# Editing a minibinder against a phage Gp138 domain

The target is the phage protein Gp138 N-terminal domain-containing protein from Domibacillus aminovorans, possibly just one domain of it, and the starting design is a 66-residue helical minibinder.

Target sequence: MAEDTNFFVRYAEEIGAQIHVAAPARVVSVYGTTSADVQTLYKTEEDDGHFIQAVPILKHVGLVSEGDVVYVSFADRPLDHMNGNKSFVPEFSGRHRVIDGVIIGVFPS

Starting design: LSSRVRRRIIRLGRRAIRSPKASRYLREMAKIRKENPGVSPRDMRRIQRAIYDDDERELLRIVRAL

Modelled complex:
């Protein structure tokens, strides 16, 4: 039916909006070479981009500075229990959440 | 961590939960963290996760343990 089809399309759009893959973000604060606070560059009329605290920085990326634009990959599962090369059970549920971002690169300045 | 700082973090967290202006409150929380280096980045990440989950009980539990 047309009403059921519209519901399915809306439901699929809501699911897609909750799956975060990657986004460019501005560096707001840095904590040595290991993490930074960032704000994603995407926004809506009603909300600023996501502000994400203490986002890990991959080793090869190196030094980032306030004002840099970085690329943030949002992990499939939470990384909080990661410890070296050991297997782990994710502490929290959820997939592709903005809180589970990792800085994988820096855009040219 | 002083009781005044804890209360300020809790107030900001409560306002951030279900708010369209959550990023504003989280930025203010980050300033408080910079002024209070005893609050680890991991603790702030766990607080932020509770806020994104709309989980006030978890927010209070984490902050009260700092």
């Amino acid at each position: 039916m047309a009403e059921d089809t519209n519901f399915f399309v809306r439901y699929a759009e809501e699911i897609g909006a909750q799956i975060h893959v990657a986004a460019p973000a501005r560096v707001v604060s840095v904590y040595g070479t290991t993490s930074a606070d960032v704000q994603t560059l995407y926004k809506t009329e009603e909300d600023d981009g996501h502000f994400i605290q203490a986002v890990p920085i991959l080793k090869h990326v190196g030094l980032v500075s306030e004002g840099d634009v970085v690329y943030v990959s949002f992990a499939d599962r939470p990384l909080d229990h990661m410890n070296g090369n050991k297997s782990f059970v994710p502490e929290f549920s959820g997939r592709h959440r903005v809180i589970d971002g990792v800085i994988i690169g820096v855009f040219p300045s | 961590l002083s009781s005044r700082v804890r209360r300020r973090i809790i107030r900001l967290g409560r306002r951030a939960i279900r708010s369209p202006k959550a990023s504003r409150y989280l930025r203010e929380m980050a300033k408080i963290r910079k002024e209070n280096p005893g609050v680890s980045p991991r603790d702030m990440r766990r607080i932020q996760r509770a806020i994104y989950d709309d989980d006030e009980r978890e927010l209070l539990r984490i902050v009260r343990a700092l």

All structures and binding effects here are model predictions, so experiments might show something different.

The binder engages the target with its second and third helices. On helix 2, L26, R27 and A30 gather around the target's F51, while S23 hydrogen-bonds to the backbone of that loop. On helix 3, Q48 bonds to the same loop, Y52 lies against the target's V98 and I99, and R46, R49 and D53 form salt bridges.

## Trial 1

Problem: How does K21→Y change predicted affinity for the target?

Solution: It probably leaves it about unchanged. The binder's K21, in the loop before helix 2, has no steady contact, and tyrosine only grazes the target's D48. Neither appears to contribute much here, and the starting design stays.

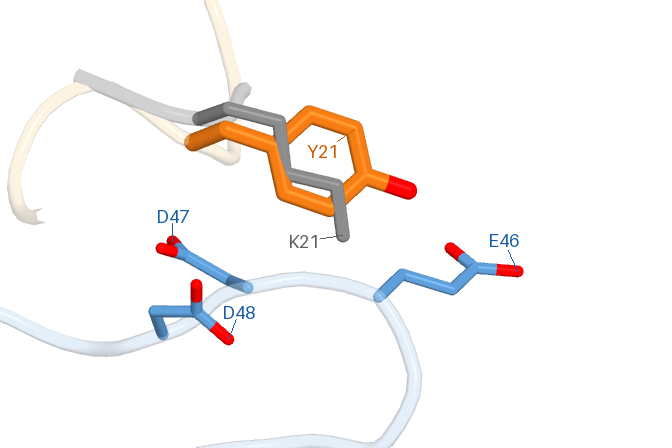
K21→Y near the target's E46, D47 and D48, with the old side chain gray, the new one orange and target residues blue. In every panel, a dashed line is a polar contact in that particular model; the text counts only contacts that most of the models share.

## Trial 2

Problem: Tell me what M29→L and A30→S together do to affinity.

Solution: They are predicted to raise it. On helix 2, serine keeps alanine's contact with the target's F51 and adds a hydrogen bond to its D37. L29 brushes the target's Q53, where methionine had no steady partner. A small hydroxyl seems well suited to a spot between a ring and a carboxylate, but neither edit can take the credit alone. Both are carried forward.

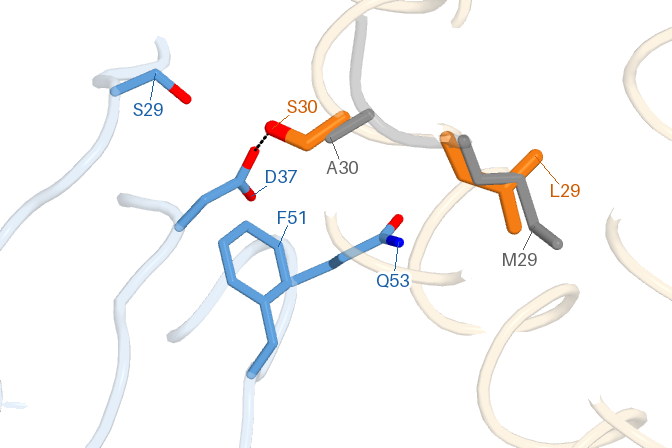
M29→L and A30→S with the target's S29, D37, F51 and Q53.

## Trial 3

Problem: Is the L29→Q variant predicted to bind less well than the best design so far?

Solution: Yes, weaker binding is predicted. Both side chains only skim the target's Q53, so contacts do not explain the decline. Leucine may support the binder's own fold better than a polar amide does.

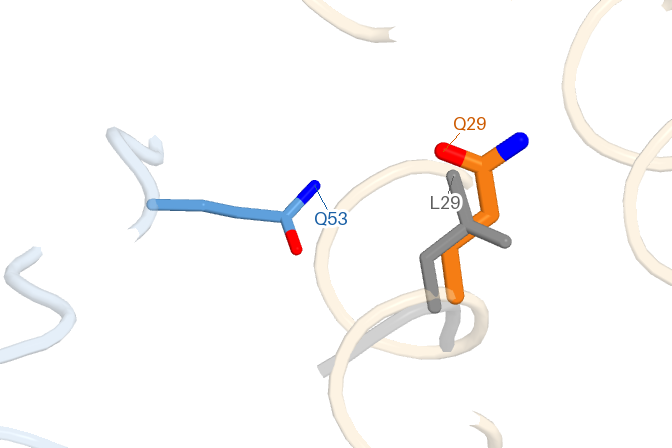
L29→Q beside the target's Q53.

## Trial 4

Problem: Which direction does binding move with P41→L?

Solution: It is predicted to stay about flat. At the start of helix 3, proline rests on the target's Y31, and leucine reaches its A54 as well. Elsewhere some salt bridges form and another breaks. The extra hydrophobic contact brings no clear benefit, so proline stays.

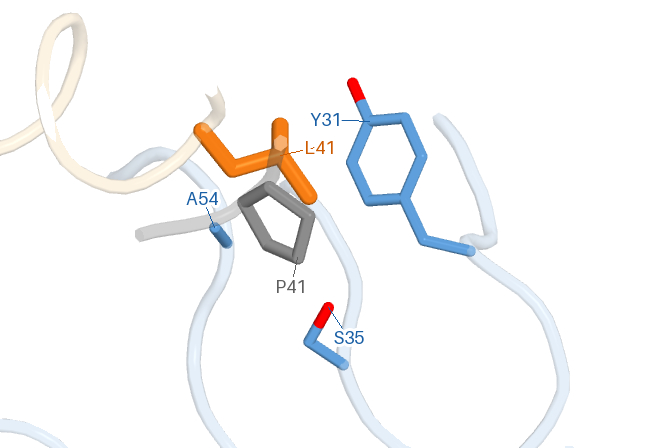
P41→L with the target's Y31, S35 and A54.

## Trial 5

Problem: Would skipping the pair I32→V and R33→Q mean missing a better binder?

Solution: No, predicted binding declines. In the best design so far, R33 on helix 2 hydrogen-bonds to the target's S29 and Y31, leans on that tyrosine and pairs with D37. The shorter, neutral glutamine trades all this for a bond to the target's Q53. Losing arginine is a plausible cause, although the edit at position 32, which has no steady contact either way, could affect the fold.

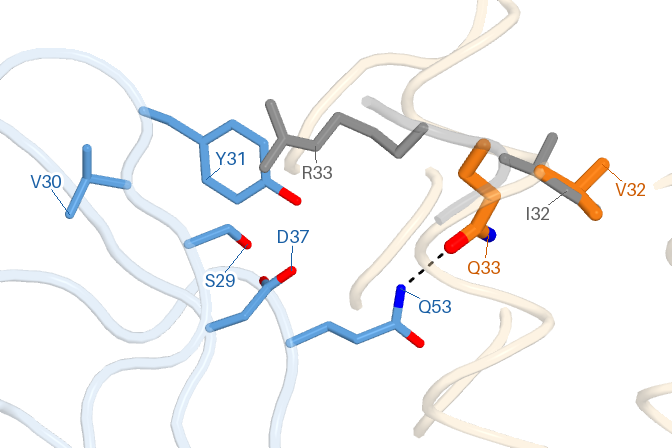
I32→V and R33→Q near the target's S29, Y31, D37 and Q53.

## Trial 6

Problem: What would you expect R33→L and R45→Y to do to binding strength, if anything?

Solution: Probably weaken it. Leucine cannot make R33's polar contacts and only brushes the target's Q53. On helix 3, Y45 gives up arginine's bond to the backbone of the target's A54, instead lying against D80 and I99 and bonding to D100. Both pairs that remove R33 fare worse, which suggests it matters without isolating it.

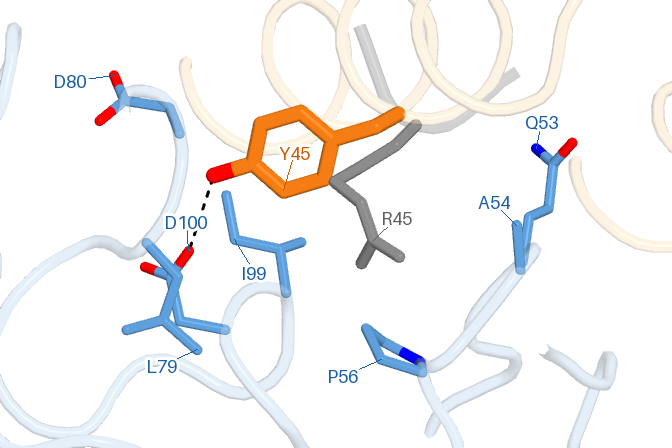
R45→Y with the target's A54, D80, I99 and D100.

## Trial 7

Problem: How does M44→L change predicted affinity for the target?

Solution: It probably lowers it. Methionine on helix 3 lightly touches the target's Y31 and Q53, while leucine sits more firmly against Q53. The contacts offer no clear explanation, though a flexible, unbranched chain may fit more easily.

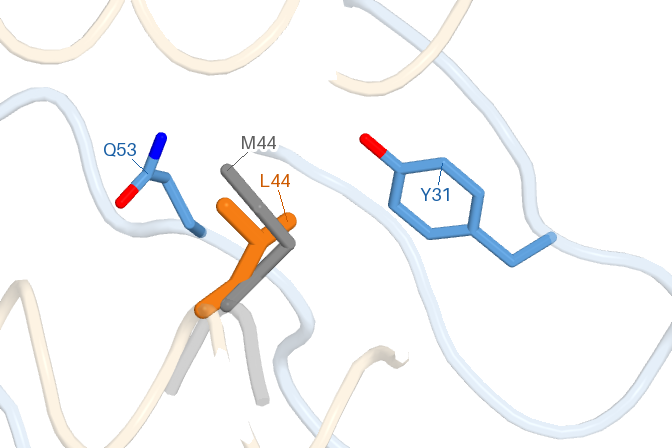
M44→L beside the target's Y31 and Q53.

## Trial 8

Problem: Tell me what S30→K and P41→D together do to affinity.

Solution: They lower the predicted affinity. K30 lies against the target's V28 and F51 but loses serine's hydrogen bond to D37, placing a long, charged chain on a hydrophobic patch. D41 exchanges proline's contact with the target's Y31 for a bond to S35 and contact with A54. This trial alone cannot separate their effects.

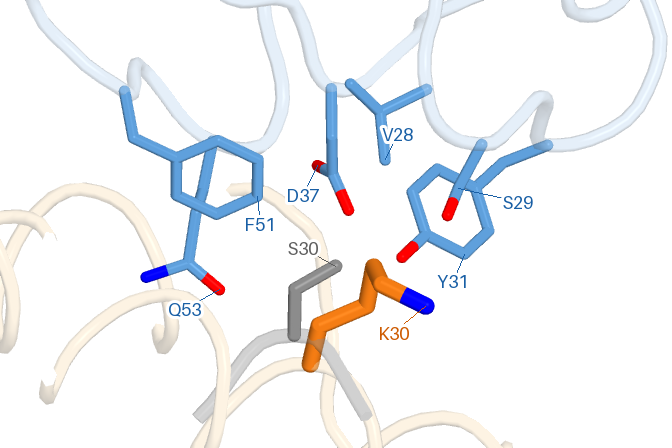
S30→K with the target's V28, D37 and F51.

## Trial 9

Problem: Is the Q48→M variant expected to bind less well than the best design so far?

Solution: Yes, much weaker binding is expected. From helix 3, the glutamine hydrogen-bonds to the backbone of the target's F51 and Q53 while nestling against I52, Q53 and I99. Methionine keeps some packing but cannot replace those bonds, and the binder's S23 also loses its hold on that loop's backbone. The amide likely anchors the loop by satisfying its exposed polar groups.

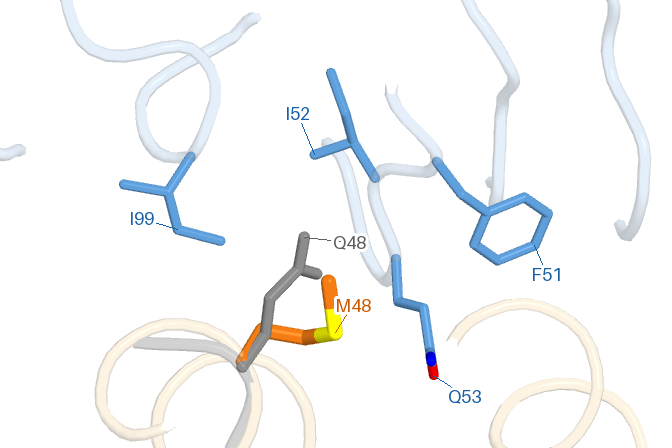
Q48→M with the target's F51, I52, Q53 and I99.

## Trial 10

Problem: Which direction does binding move with L29→K?

Solution: Sharply downward, in the prediction. Leucine only grazes the target's Q53, yet the lysine variant cannot be placed on the target with confidence, so its contacts are unknown. Together with the glutamine result, this suggests that position 29 needs a hydrophobic side chain, perhaps to hold the binder's helices in place.

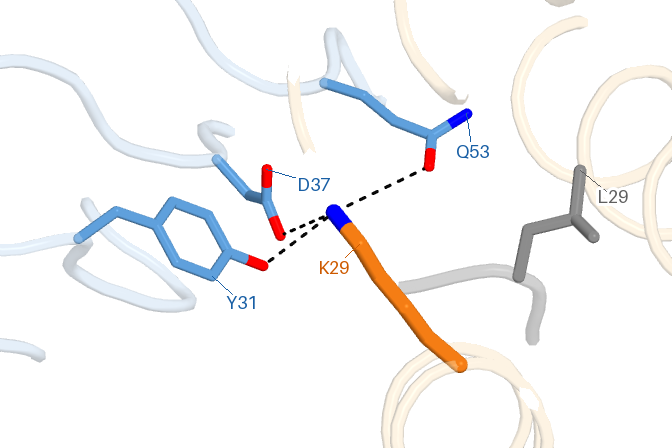
L29→K near the target's Y31, D37 and Q53.

## Trial 11

Problem: Would passing over K21→Y, now on the design with L29 and S30, mean missing a better binder?

Solution: No, binding is predicted to decline. Here K21 bonds to the backbone of the target's E46 and forms a salt bridge with D47, while tyrosine finds no steady partner. The same edit made little difference in trial 1, probably because lysine then had no such contacts to lose.

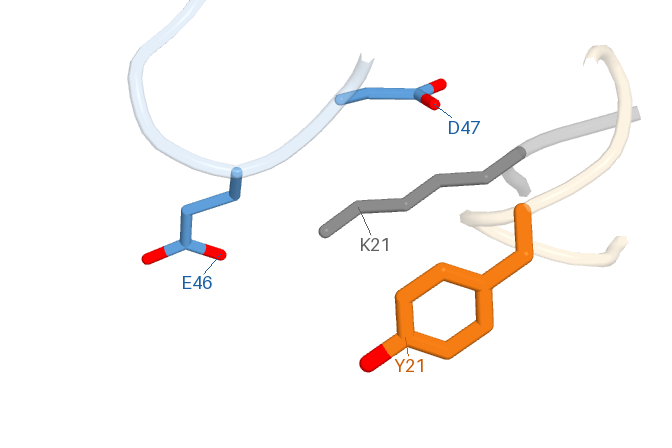
K21→Y beside the target's E46 and D47.

## Trial 12

Problem: What would you expect R27→K to do to binding strength?

Solution: Probably weaken it. On helix 2, lysine keeps the hydrogen bond to the target's Q39 and the contact with F51, but loses the salt bridge to D48. The charge is unchanged, so arginine's longer reach and broad, flat tip may be what suit this site.

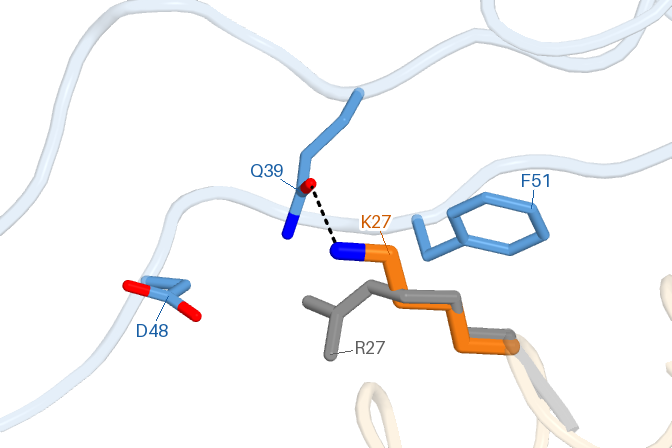
R27→K with the target's Q39, D48 and F51.

## Trial 13

Problem: How does S23→N change predicted affinity for the target?

Solution: It probably raises it. Near the start of helix 2, asparagine preserves serine's bonds to the backbone of the target's G49 and F51, and also settles against H50 and F51. The larger side chain seems to fill the space better while remaining polar. N23 joins the best design so far.

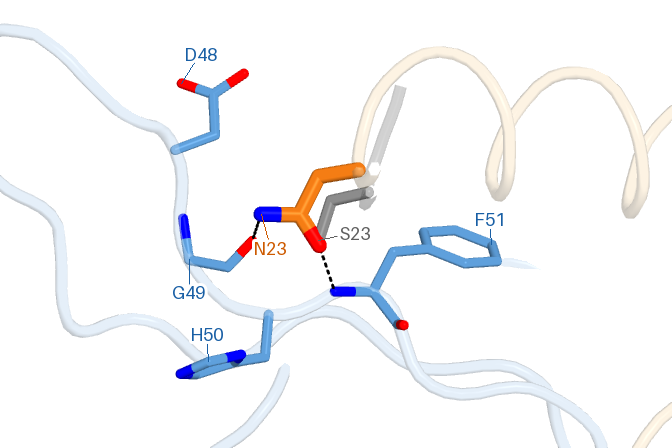
S23→N with the target's D48, G49, H50 and F51.

## Trial 14

Problem: Tell me what P20→L does to affinity.

Solution: It lowers the predicted affinity greatly. This loop proline only brushes the target's D47, and leucine has no steady contact, so direct interactions explain little. Proline's rigid ring may shape the turn into helix 2. More distant contacts shift too, with the binder's M44 leaving the target's Y31 and Q53.

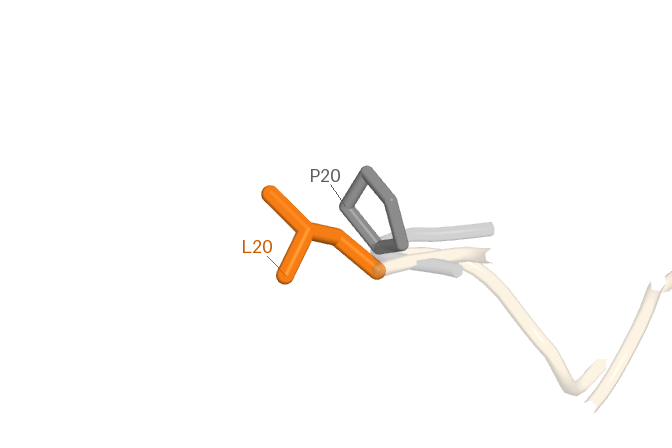
P20→L, with no target residue close enough to be drawn.

## Trial 15

Problem: Is the R42→A variant predicted to bind less well than the best design so far?

Solution: Yes, weaker binding is predicted. Arginine on helix 3 only just reaches the target's E91, and alanine makes no steady contact. Attraction between opposite charges acts at a distance, so even this peripheral arginine may help.

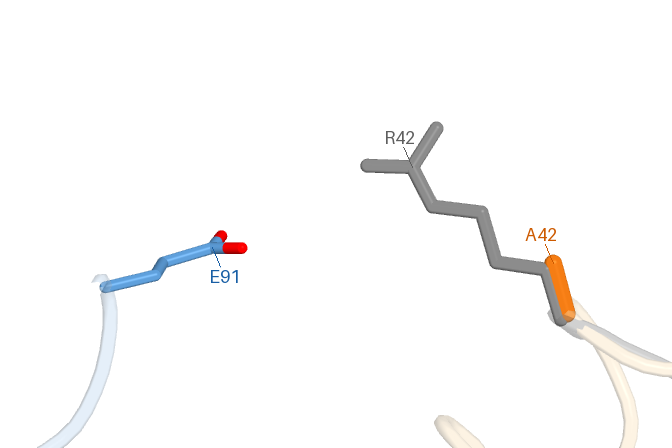
R42→A near the target's E91.

## Trial 16

Problem: Which direction does binding move with R27→K and R49→S together?

Solution: Steeply downward, by prediction. On helix 3, R49 forms salt bridges with the target's D80 and D100 and lies along F92 and I99, whereas serine scarcely reaches them. K27 keeps the contacts with the target's Q39 and F51, and here pairs with D48. Since R27→K alone caused a smaller decline on an earlier design, losing R49 probably adds to the damage.

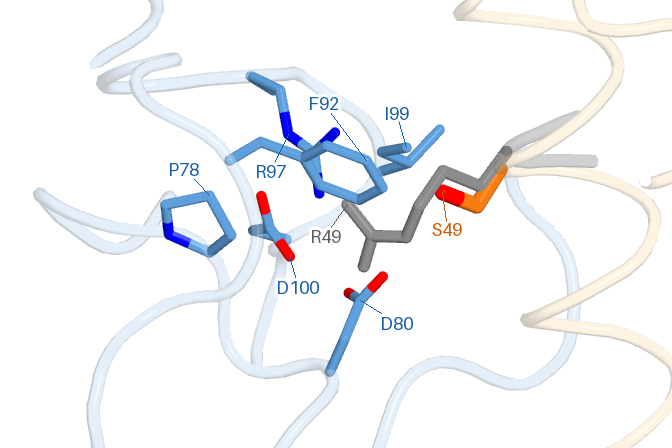
R49→S with the target's D80, F92, R97, I99 and D100.

## Trial 17

Problem: Would skipping P41→D on its own mean missing a better binder?

Solution: Yes, it is predicted to bind better, and D41 is carried forward. Aspartate leaves proline's contact with the target's Y31, bonds to S35 and rests against A54. The binder's A22 and N23 also gain bonds to the target's D47. Leucine reached A54 without benefit, so the polar bond may be the difference, and a negative charge generally suits the start of a helix. This points to S30→K as the liability in trial 8, although that design lacked N23.

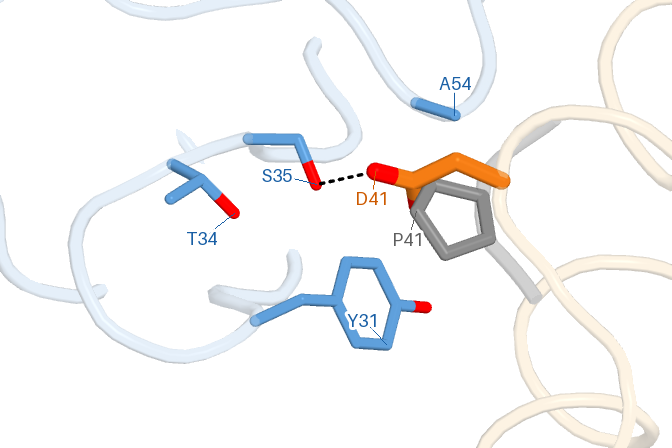
P41→D with the target's Y31, S35 and A54.

## Trial 18

Problem: What would you expect S30→R to do to binding strength?

Solution: Probably weaken it greatly. Arginine keeps the bond to the target's S29 and the contact with F51, and reaches V28, but loses the bond to D37. The binder's A22 and N23 also let go of the target's D47. As with lysine, a long, charged chain seems to crowd a site better suited to a small one.

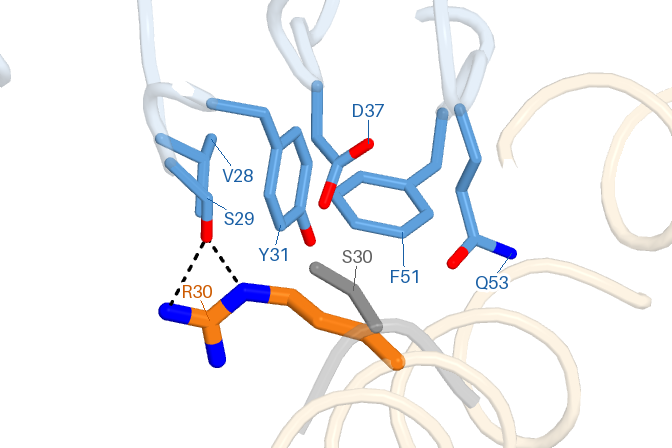
S30→R with the target's V28, S29, D37 and F51.

## Trial 19

Problem: How do R46→K and Y52→K together change predicted affinity for the target?

Solution: They probably leave it about unchanged. On helix 3, K46 loses arginine's salt bridge with the target's E91. K52 keeps tyrosine's contact with the target's I99 but not with V98 or H50. These losses do not explain the level outcome, and neither edit is kept.

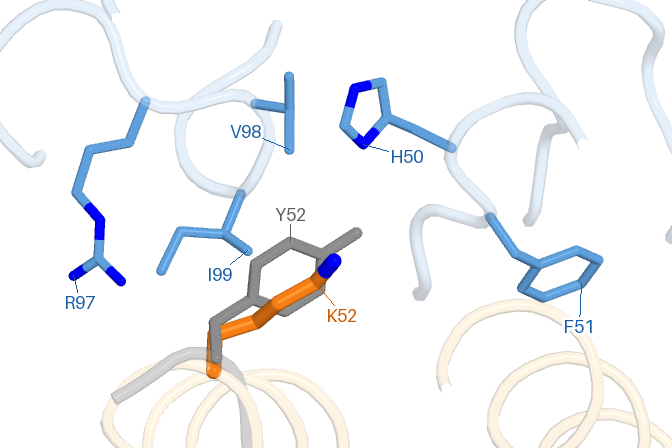
Y52→K with the target's H50, V98 and I99.

## The final design

The best design overall carries S23→N, M29→L, A30→S and P41→D, and is predicted to bind far better than the start, with a confidently modelled interface.

Final sequence: LSSRVRRRIIRLGRRAIRSPKANRYLRELSKIRKENPGVSDRDMRRIQRAIYDDDERELLRIVRAL

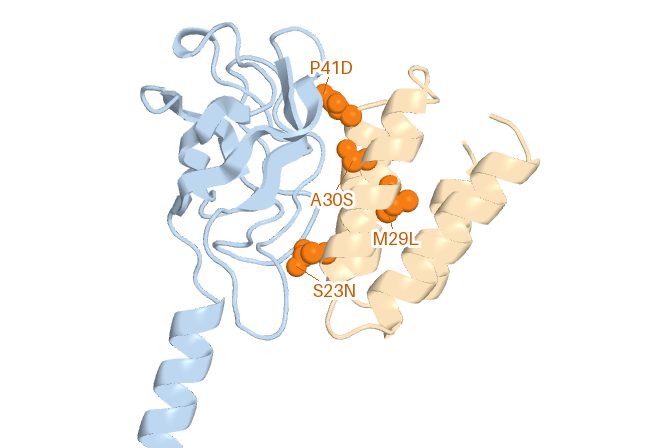
The final complex, with the target pale blue, the binder pale orange and side chains that differ from the start as orange spheres.

## What this target wants from a binder

The predictions favor a grip on the target's loop around F51, with amides at binder positions 23 and 48 bonding to its backbone, and L26 and R27 against the ring. Position 30 does best with a small hydroxyl that reaches the target's D37, and position 41 with an aspartate that bonds to its S35. Arginine is preferred at 27 and 42, and probably at 33 and 49, though those were changed only in pairs. R49 in particular serves both the target's acidic D80 and D100 and its hydrophobic F92 and I99.

The predictions also favor keeping P20, K21, L29 and M44, however modest their contacts look. They argue against long, positive side chains at 30, polar or charged ones at 29, and trading the hydrogen bonds of Q48 for hydrophobic packing alone.